Biochemist: The target is the flagellar protein FliL from Aeromonadales: MFRLLAFCLLLAASGPLSAQEEAAEPAGPIYYTMTPDIITNYQHSGQNLGYVRVAVDLMLERPEQLPLVENNMPLLRDALNDLLAEKNRQEIRSLPARTALADEGRQRLNDLLLQEAGQTPIRRLLFTKFLYQ

The starting minibinder is: GPFSEDDDYIYPEEIEELSEEELEELIEELDEILEEEDYIDYDDPEIAFLYGAYLYYNYPEYYRYKYPEYRQ

Predicted starting complex, target first:
């Protein structure tokens, strides 16, 4: 019947400019450190399991995406834990291996966040320290 | 030791003055160390310098974040 009449009333009530959060933010990358470090096994030769402790930093595309990452942190940490557990010593020690692992991690985390919220906020993932046992 | 006390500390300006070829050589040295050693002291000035060069060459945006630097 008269669906268009409600539309006019809503337009007339749209006048309040009460949201003034538009402070221009510095356009810079935002970084997030995953704390605590990720600790997991990695495949080791022989009978001993290898343990690795890894420090991870994320570079996010936009500051407003930080809550998305924080709200999903357990999911993201589990994904990185699983990724590291798939690797053997050769796949985690050299710099080329670490660079490839970091890009794979970035892709996996973004895939999860795409499923959860339709966004891919992680521009870069870095492993900043590896501590072996 | 006395012999490591003077200029062993890493300064961002020193890394930024290196040529691409010098950076690549340092990165290869770091990679060799990481492949051979089971224990890495990331606070060791030599390791920190090599790692800084690696970050500068491969992840320059992160390098500037990590070492916001004394470009005073």
């Amino acid at each position: 019947m008269f669906r268009l009449l409600a539309f006019c009333l809503l337009l007339a009530a749209s006048g309040p400019l009460s949201a003034q959060e538009e402070a221009a933010e510095p356009a810079g990358p935002i970084y997030y450190t995953m704390t605590p470090d990720i600790i997991t096994n990695y495949q080791h030769s022989g009978q001993n399991l290898g343990y690795v402790r890894v420090a991870v930093d994320l570079m996010l595309e936009r500051p407003e995406q930080l809550p998305l990452v924080e709200n999903n942190m357990p999911l993201l940490r589990d994904a990185l834990n699983d990724l590291l557990a798939e690797k053997n010593r050769q796949e985690i020690r050299s710099l080329p291996a670490r660079t490839a692992l970091a890009d794979e991690g970035r892709q996996r985390l973004n895939d999860l966040l795409l499923q959860e919220a339709g966004q891919t906020p992680i521009r870069r993932l870095l492993f900043t320290k590896f501590l072996y046992q | 030791g006395p012999f490591s006390e003077d200029d062993d500390y890493i300064y961002p300006e020193e890394i930024e003055e290196l040529s691409e070829e010098e950076l690549e050589e340092l990165i290869e040295e770091l990679d060799e160390i990481l492949e051979e050693e089971d224990y890495i002291d990331y606070d060791d000035p030599e390791i920190a310098f090599l790692y800084g060069a690696y970050l500068y060459y491969n992840y320059p945006e992160y390098y500037r974040y990590k070492y916001p630097e004394y470009r005073q």

Structural biologist: All structures and binding effects here are computed predictions, with no experimental measurements behind them.

Biochemist: What does L34Q/D38M do to the binder?

Structural biologist: It comes out behind in the prediction, with no reliable placement on FliL. Binder L34 normally rests against target L95, while D38 forms salt bridges with target R89 and R93. Losing either the hydrophobic contact or the charge could explain this.

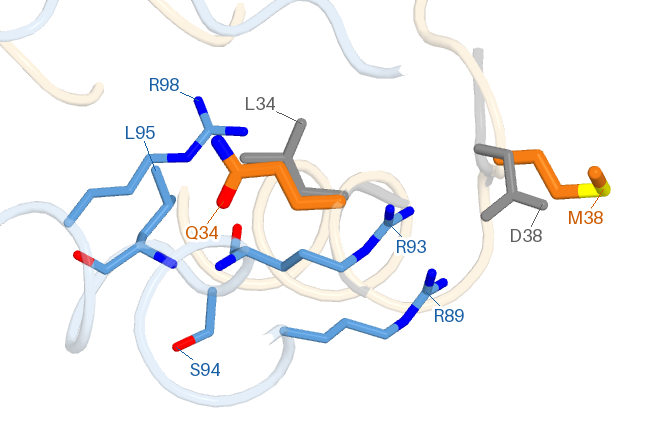
L34Q/D38M overlaid on the starting pose, with old side chains gray, new ones orange, and target residues, including R89, R93 and L95, blue. Each close-up shows one of several predicted models, with close polar atoms joined by dashes; the text counts only contacts that most of the models share.

Biochemist: What about Y39Q/I40P, in the binder's loop?

Structural biologist: That comes out ahead and becomes the parent sequence. Y39 has no lasting contact, whereas glutamine hydrogen-bonds to the backbone of target Y132. Proline packs against target L131, which isoleucine only grazes. Binder D38 also gains packing and a backbone hydrogen bond with Y132, suggesting a better-seated loop.

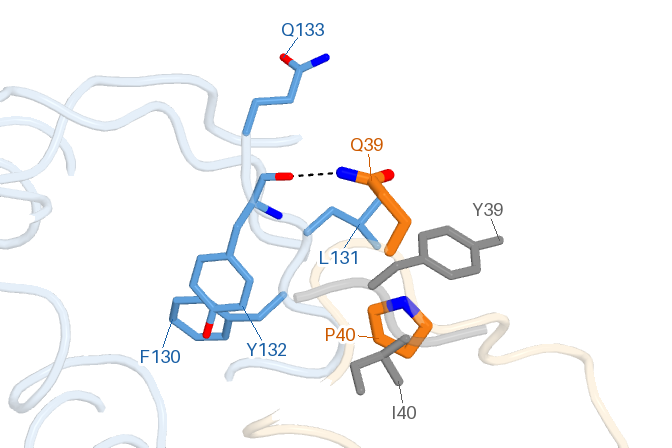
Y39Q/I40P beside target L131 and Y132.

Biochemist: And E35Q/Y51F?

Structural biologist: The prediction puts it ahead, so both mutations stay. Q35 preserves the contacts with target R93 and S94. F51 still meets target T128 but lacks the hydroxyl that bonds to target F127's backbone. That bond appears dispensable, though the contacts don't explain the gain.

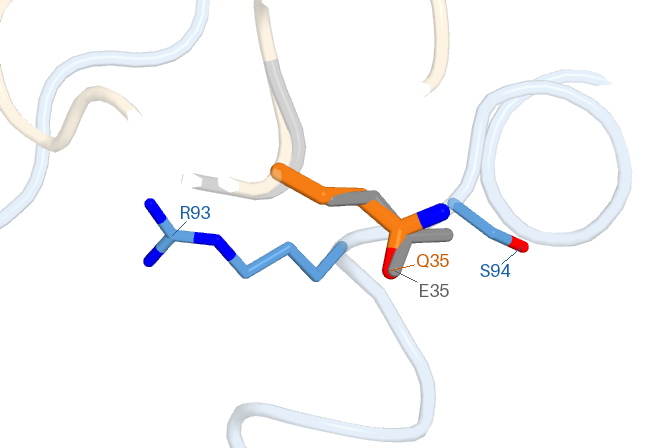
E35Q beside target R93 and S94.

Biochemist: How does L34Q/E37A/P40A fare?

Structural biologist: It falls far behind, without a convincing complex. In the parent sequence, L34 and P40 pack against target L95 and L131 respectively, and E37's backbone bonds to target R93. Both variants containing L34Q lose ground, hinting that a polar amide suits this spot poorly, but neither isolates it.

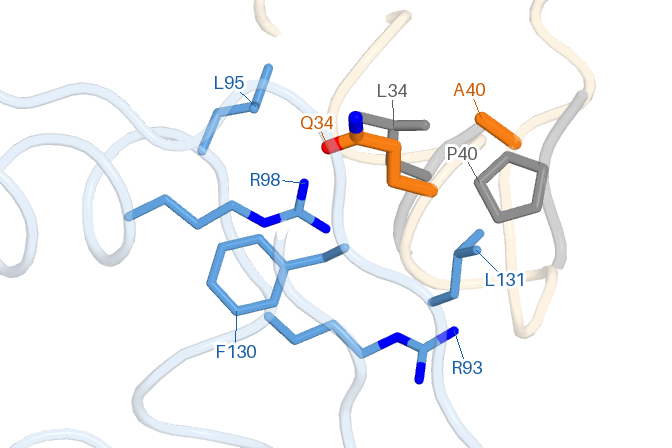
L34Q and P40A overlaid on the parent pose near target L95 and L131.

Biochemist: What happens with P12A/E25A/L34V/G52L?

Structural biologist: This variant comes out ahead and is the new parent sequence. V34, in helix 2, keeps hydrophobic contact with target L95 and adds packing against target R98, although its backbone bond to R93 drops out. Binder P40's packing loosens, and Y42 loses its bond to target F130. The other mutated positions make no steady contact, and credit cannot be assigned individually.

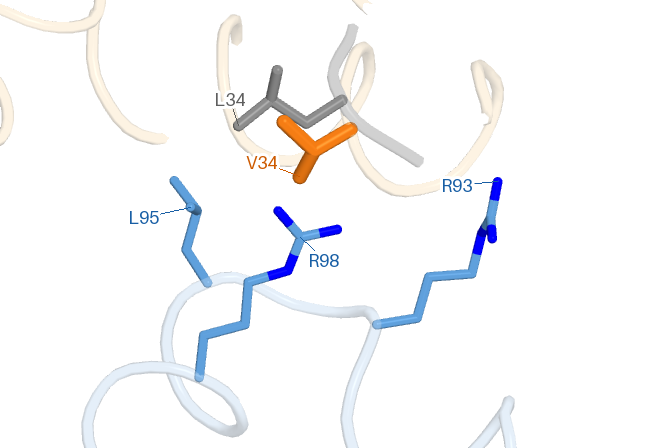
L34V among target R93, L95 and R98.

Biochemist: And Y9K/N58H/Y70F?

Structural biologist: It lands behind. None of the original residues engages FliL consistently, and among the replacements only H58 brushes target T99. The contacts offer no clear cause.

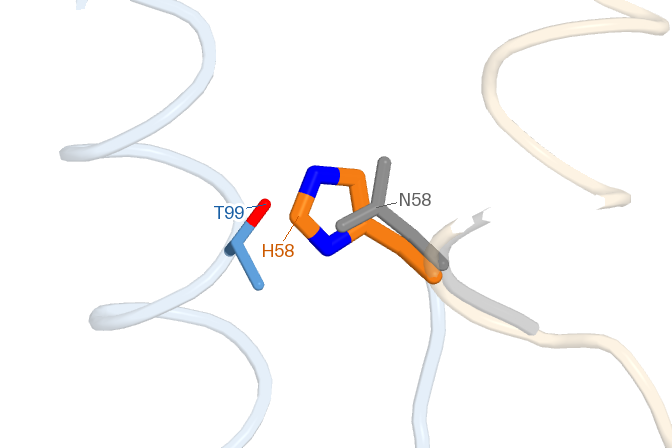
N58H near target T99.

Biochemist: Where does P40H/Y42S/E61L/Y62R land?

Structural biologist: Far behind, with no dependable binding arrangement predicted. P40 has only glancing contacts, but Y42 lies against target K129 and L131, and E61 pairs with target R123. Y62 nestles among target Y31, D57 and L126, hydrogen-bonding to D57. Removing both rings and the acid probably undermines the fit along FliL's strands.

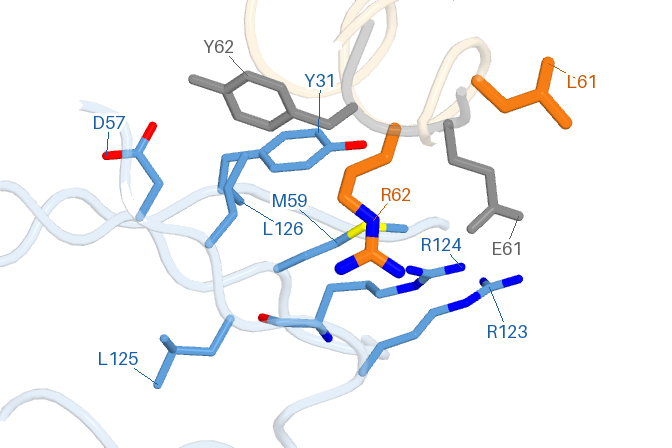
E61L and Y62R overlaid on the parent pose near target Y31, D57, R123 and L126.

Biochemist: What about D43E/F49L/Y56K?

Structural biologist: It comes out about level, so the parent sequence stands. These positions have no persistent target contact before or after mutation.

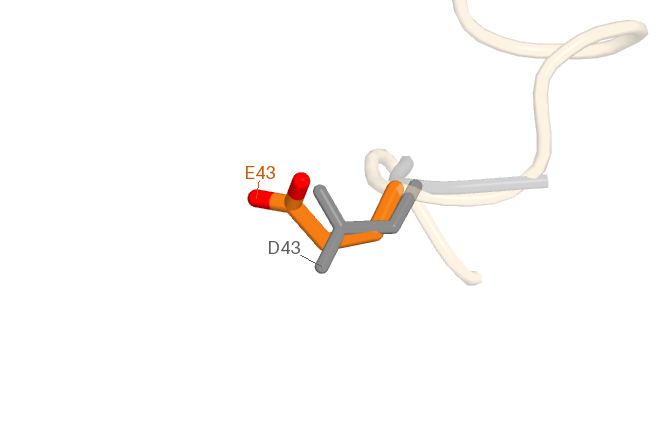
D43E, with no target residue near enough to draw.

Biochemist: What does L30S/D31V do?

Structural biologist: The prediction puts it far behind and cannot place it confidently. Both original helix 2 residues lean on target L95, and D31 also touches target S94 and hydrogen-bonds to L95's backbone. Serine offers less hydrophobic surface, and valine's side chain cannot hydrogen-bond, so either could be responsible.

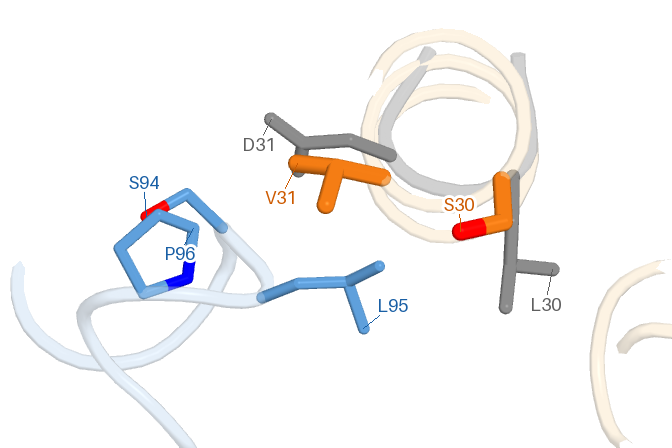
L30S/D31V overlaid on the parent pose beside target S94, L95 and P96.

Biochemist: And Q39N/P40V?

Structural biologist: That pair comes out behind. N39 loses the hydrogen bond to target Y132's backbone, plausibly because asparagine is one carbon shorter. V40, like the proline, only skims target L131. Binder Y42 regains its bond to target F130, apparently without compensating.

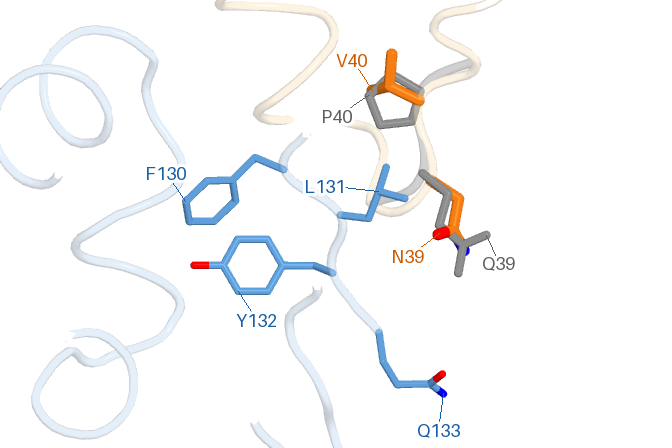
Q39N/P40V beside target F130, L131 and Y132.

Biochemist: How about F51Y/Y59F/Y65I?

Structural biologist: It ends up far behind. Yet Y51 restores the bond to target F127, F59 reaches target R124 as well as L126, and I65 adds target P29 and M59 to the existing Y31 contact. Binder Y42 and K66 gain contacts too. D38's salt bridge with target R93 disappears, which may matter, as may losing the ring at 65. More contacts need not mean better predicted binding.

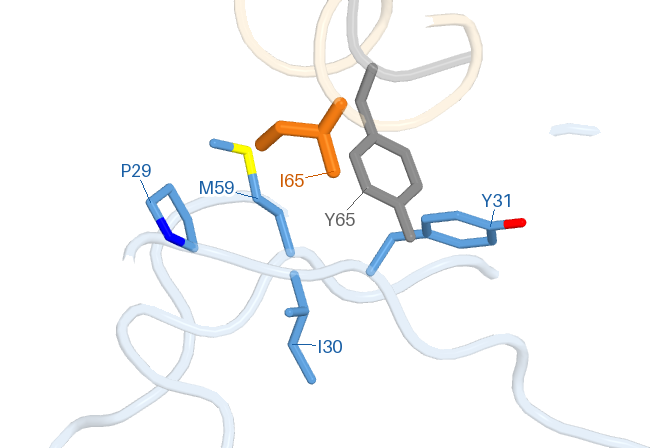
Y65I beside target P29, Y31 and M59.

Biochemist: What comes of L30F/Q35L/E36S/D38N?

Structural biologist: This variant also falls far behind. F30 and L35 keep their predecessors' contacts, and S36 remains peripheral. N38, however, loses the salt bridges to target R89 and R93 and the contacts with target Y132. Neutralizing this aspartate is the likeliest cause, even though binder E37 picks up R89 and binder V34 and Q39 add contacts with Y132.

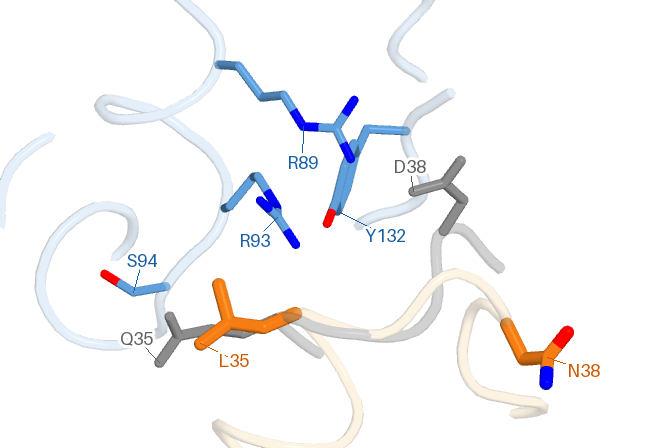
Q35L and D38N near target R89, R93, S94 and Y132.

Biochemist: And Y42M/E61K?

Structural biologist: It comes out far behind, its position on FliL uncertain. Methionine removes the ring lying against target K129 and L131, while lysine reverses the charge facing target R123. Repulsion is plausible, but inseparable here from the altered packing.

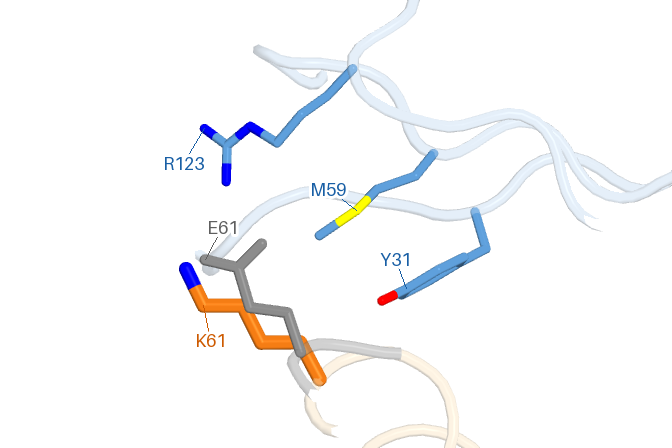
E61K near target Y31, M59 and R123.

Biochemist: How does Q39E/Y59R/E61D compare?

Structural biologist: The prediction leaves it far behind, with no trustworthy complex. Glutamate cannot donate a hydrogen bond to target Y132's backbone as glutamine can. Arginine replaces a ring against target L126 with a positive charge near target R124, and aspartate shortens the acid reaching target R123. Any of these might contribute.

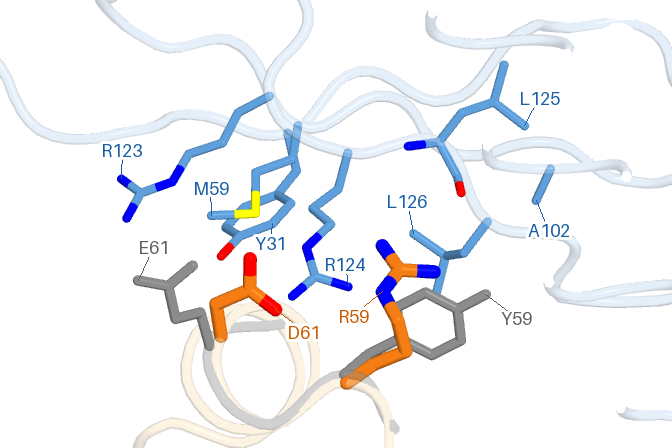
Y59R and E61D overlaid on the parent pose near target R123, R124 and L126.

Biochemist: What about Q35H/E61D?

Structural biologist: It comes out behind. H35 retains the contacts with target R93 and S94. D61 keeps those with target Y31 and M59, but its salt bridge switches from target R123 to R124. Glutamate's longer reach may fit better, although histidine could share responsibility.

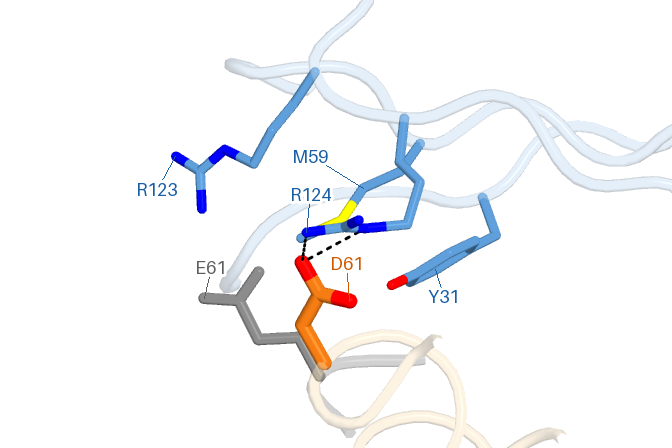
E61D beside target Y31, M59, R123 and R124.

Biochemist: And E16A/F49L/Y57K?

Structural biologist: This one moves ahead and is kept. None of these positions steadily touches FliL before or after. Elsewhere, binder Y42 recovers its bond to target F130, while N58's backbone and Y59's ring engage target R124. The benefit may therefore be indirect, and no single mutation can claim it.

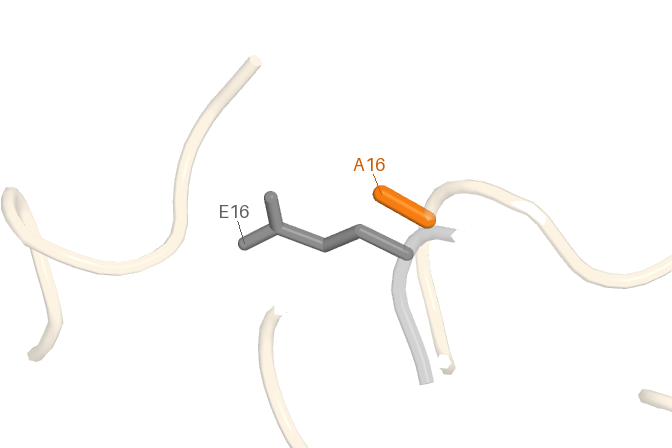
E16A, with no target residue close enough to show.

Biochemist: Which design is best overall?

Structural biologist: That variant, which comes out far ahead of the start and has a confidently predicted interface. It carries P12A/E16A/E25A/L34V/E35Q/Y39Q/I40P/F49L/Y51F/G52L/Y57K.

Its sequence is: GPFSEDDDYIYAEEIAELSEEELEALIEELDEIVQEEDQPDYDDPEIALLFLAYLYKNYPEYYRYKYPEYRQ

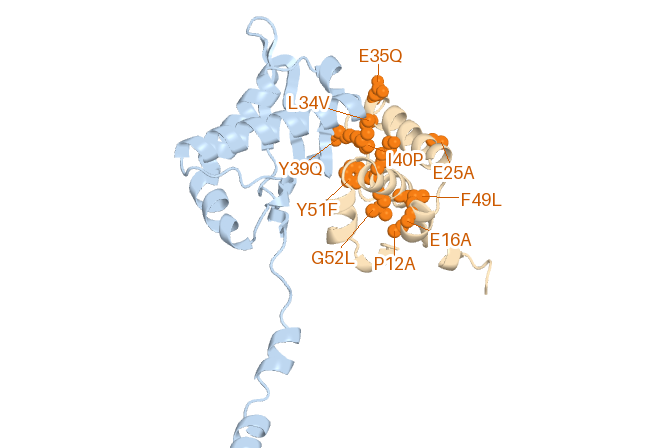
The final complex, with FliL pale blue, the binder pale orange and side chains differing from the start as orange spheres.

Biochemist: What does FliL want from a binder?

Structural biologist: The predictions favor hydrophobic side chains at binder positions 30 and 34 around target L95, with D31 bonding to its backbone. In the loop, they favor aspartate at 38 facing target R89 and R93, and glutamine at 39 reaching target Y132, alongside proline at 40. Along FliL's strands, the favored design has aromatic rings at 42, 51, 59, 62 and 65, with phenylalanine at 51, plus glutamate at 61 for target R123. Binder Y54 contacts target L95 and T99 but is never varied.

Because the mutations come in groups, these preferences are inferences. Still, the predictions argue against making 30 or 34 polar, removing the acids at 31, 38 or 61, shortening 39 or 61, and stripping the rings that cover the strands.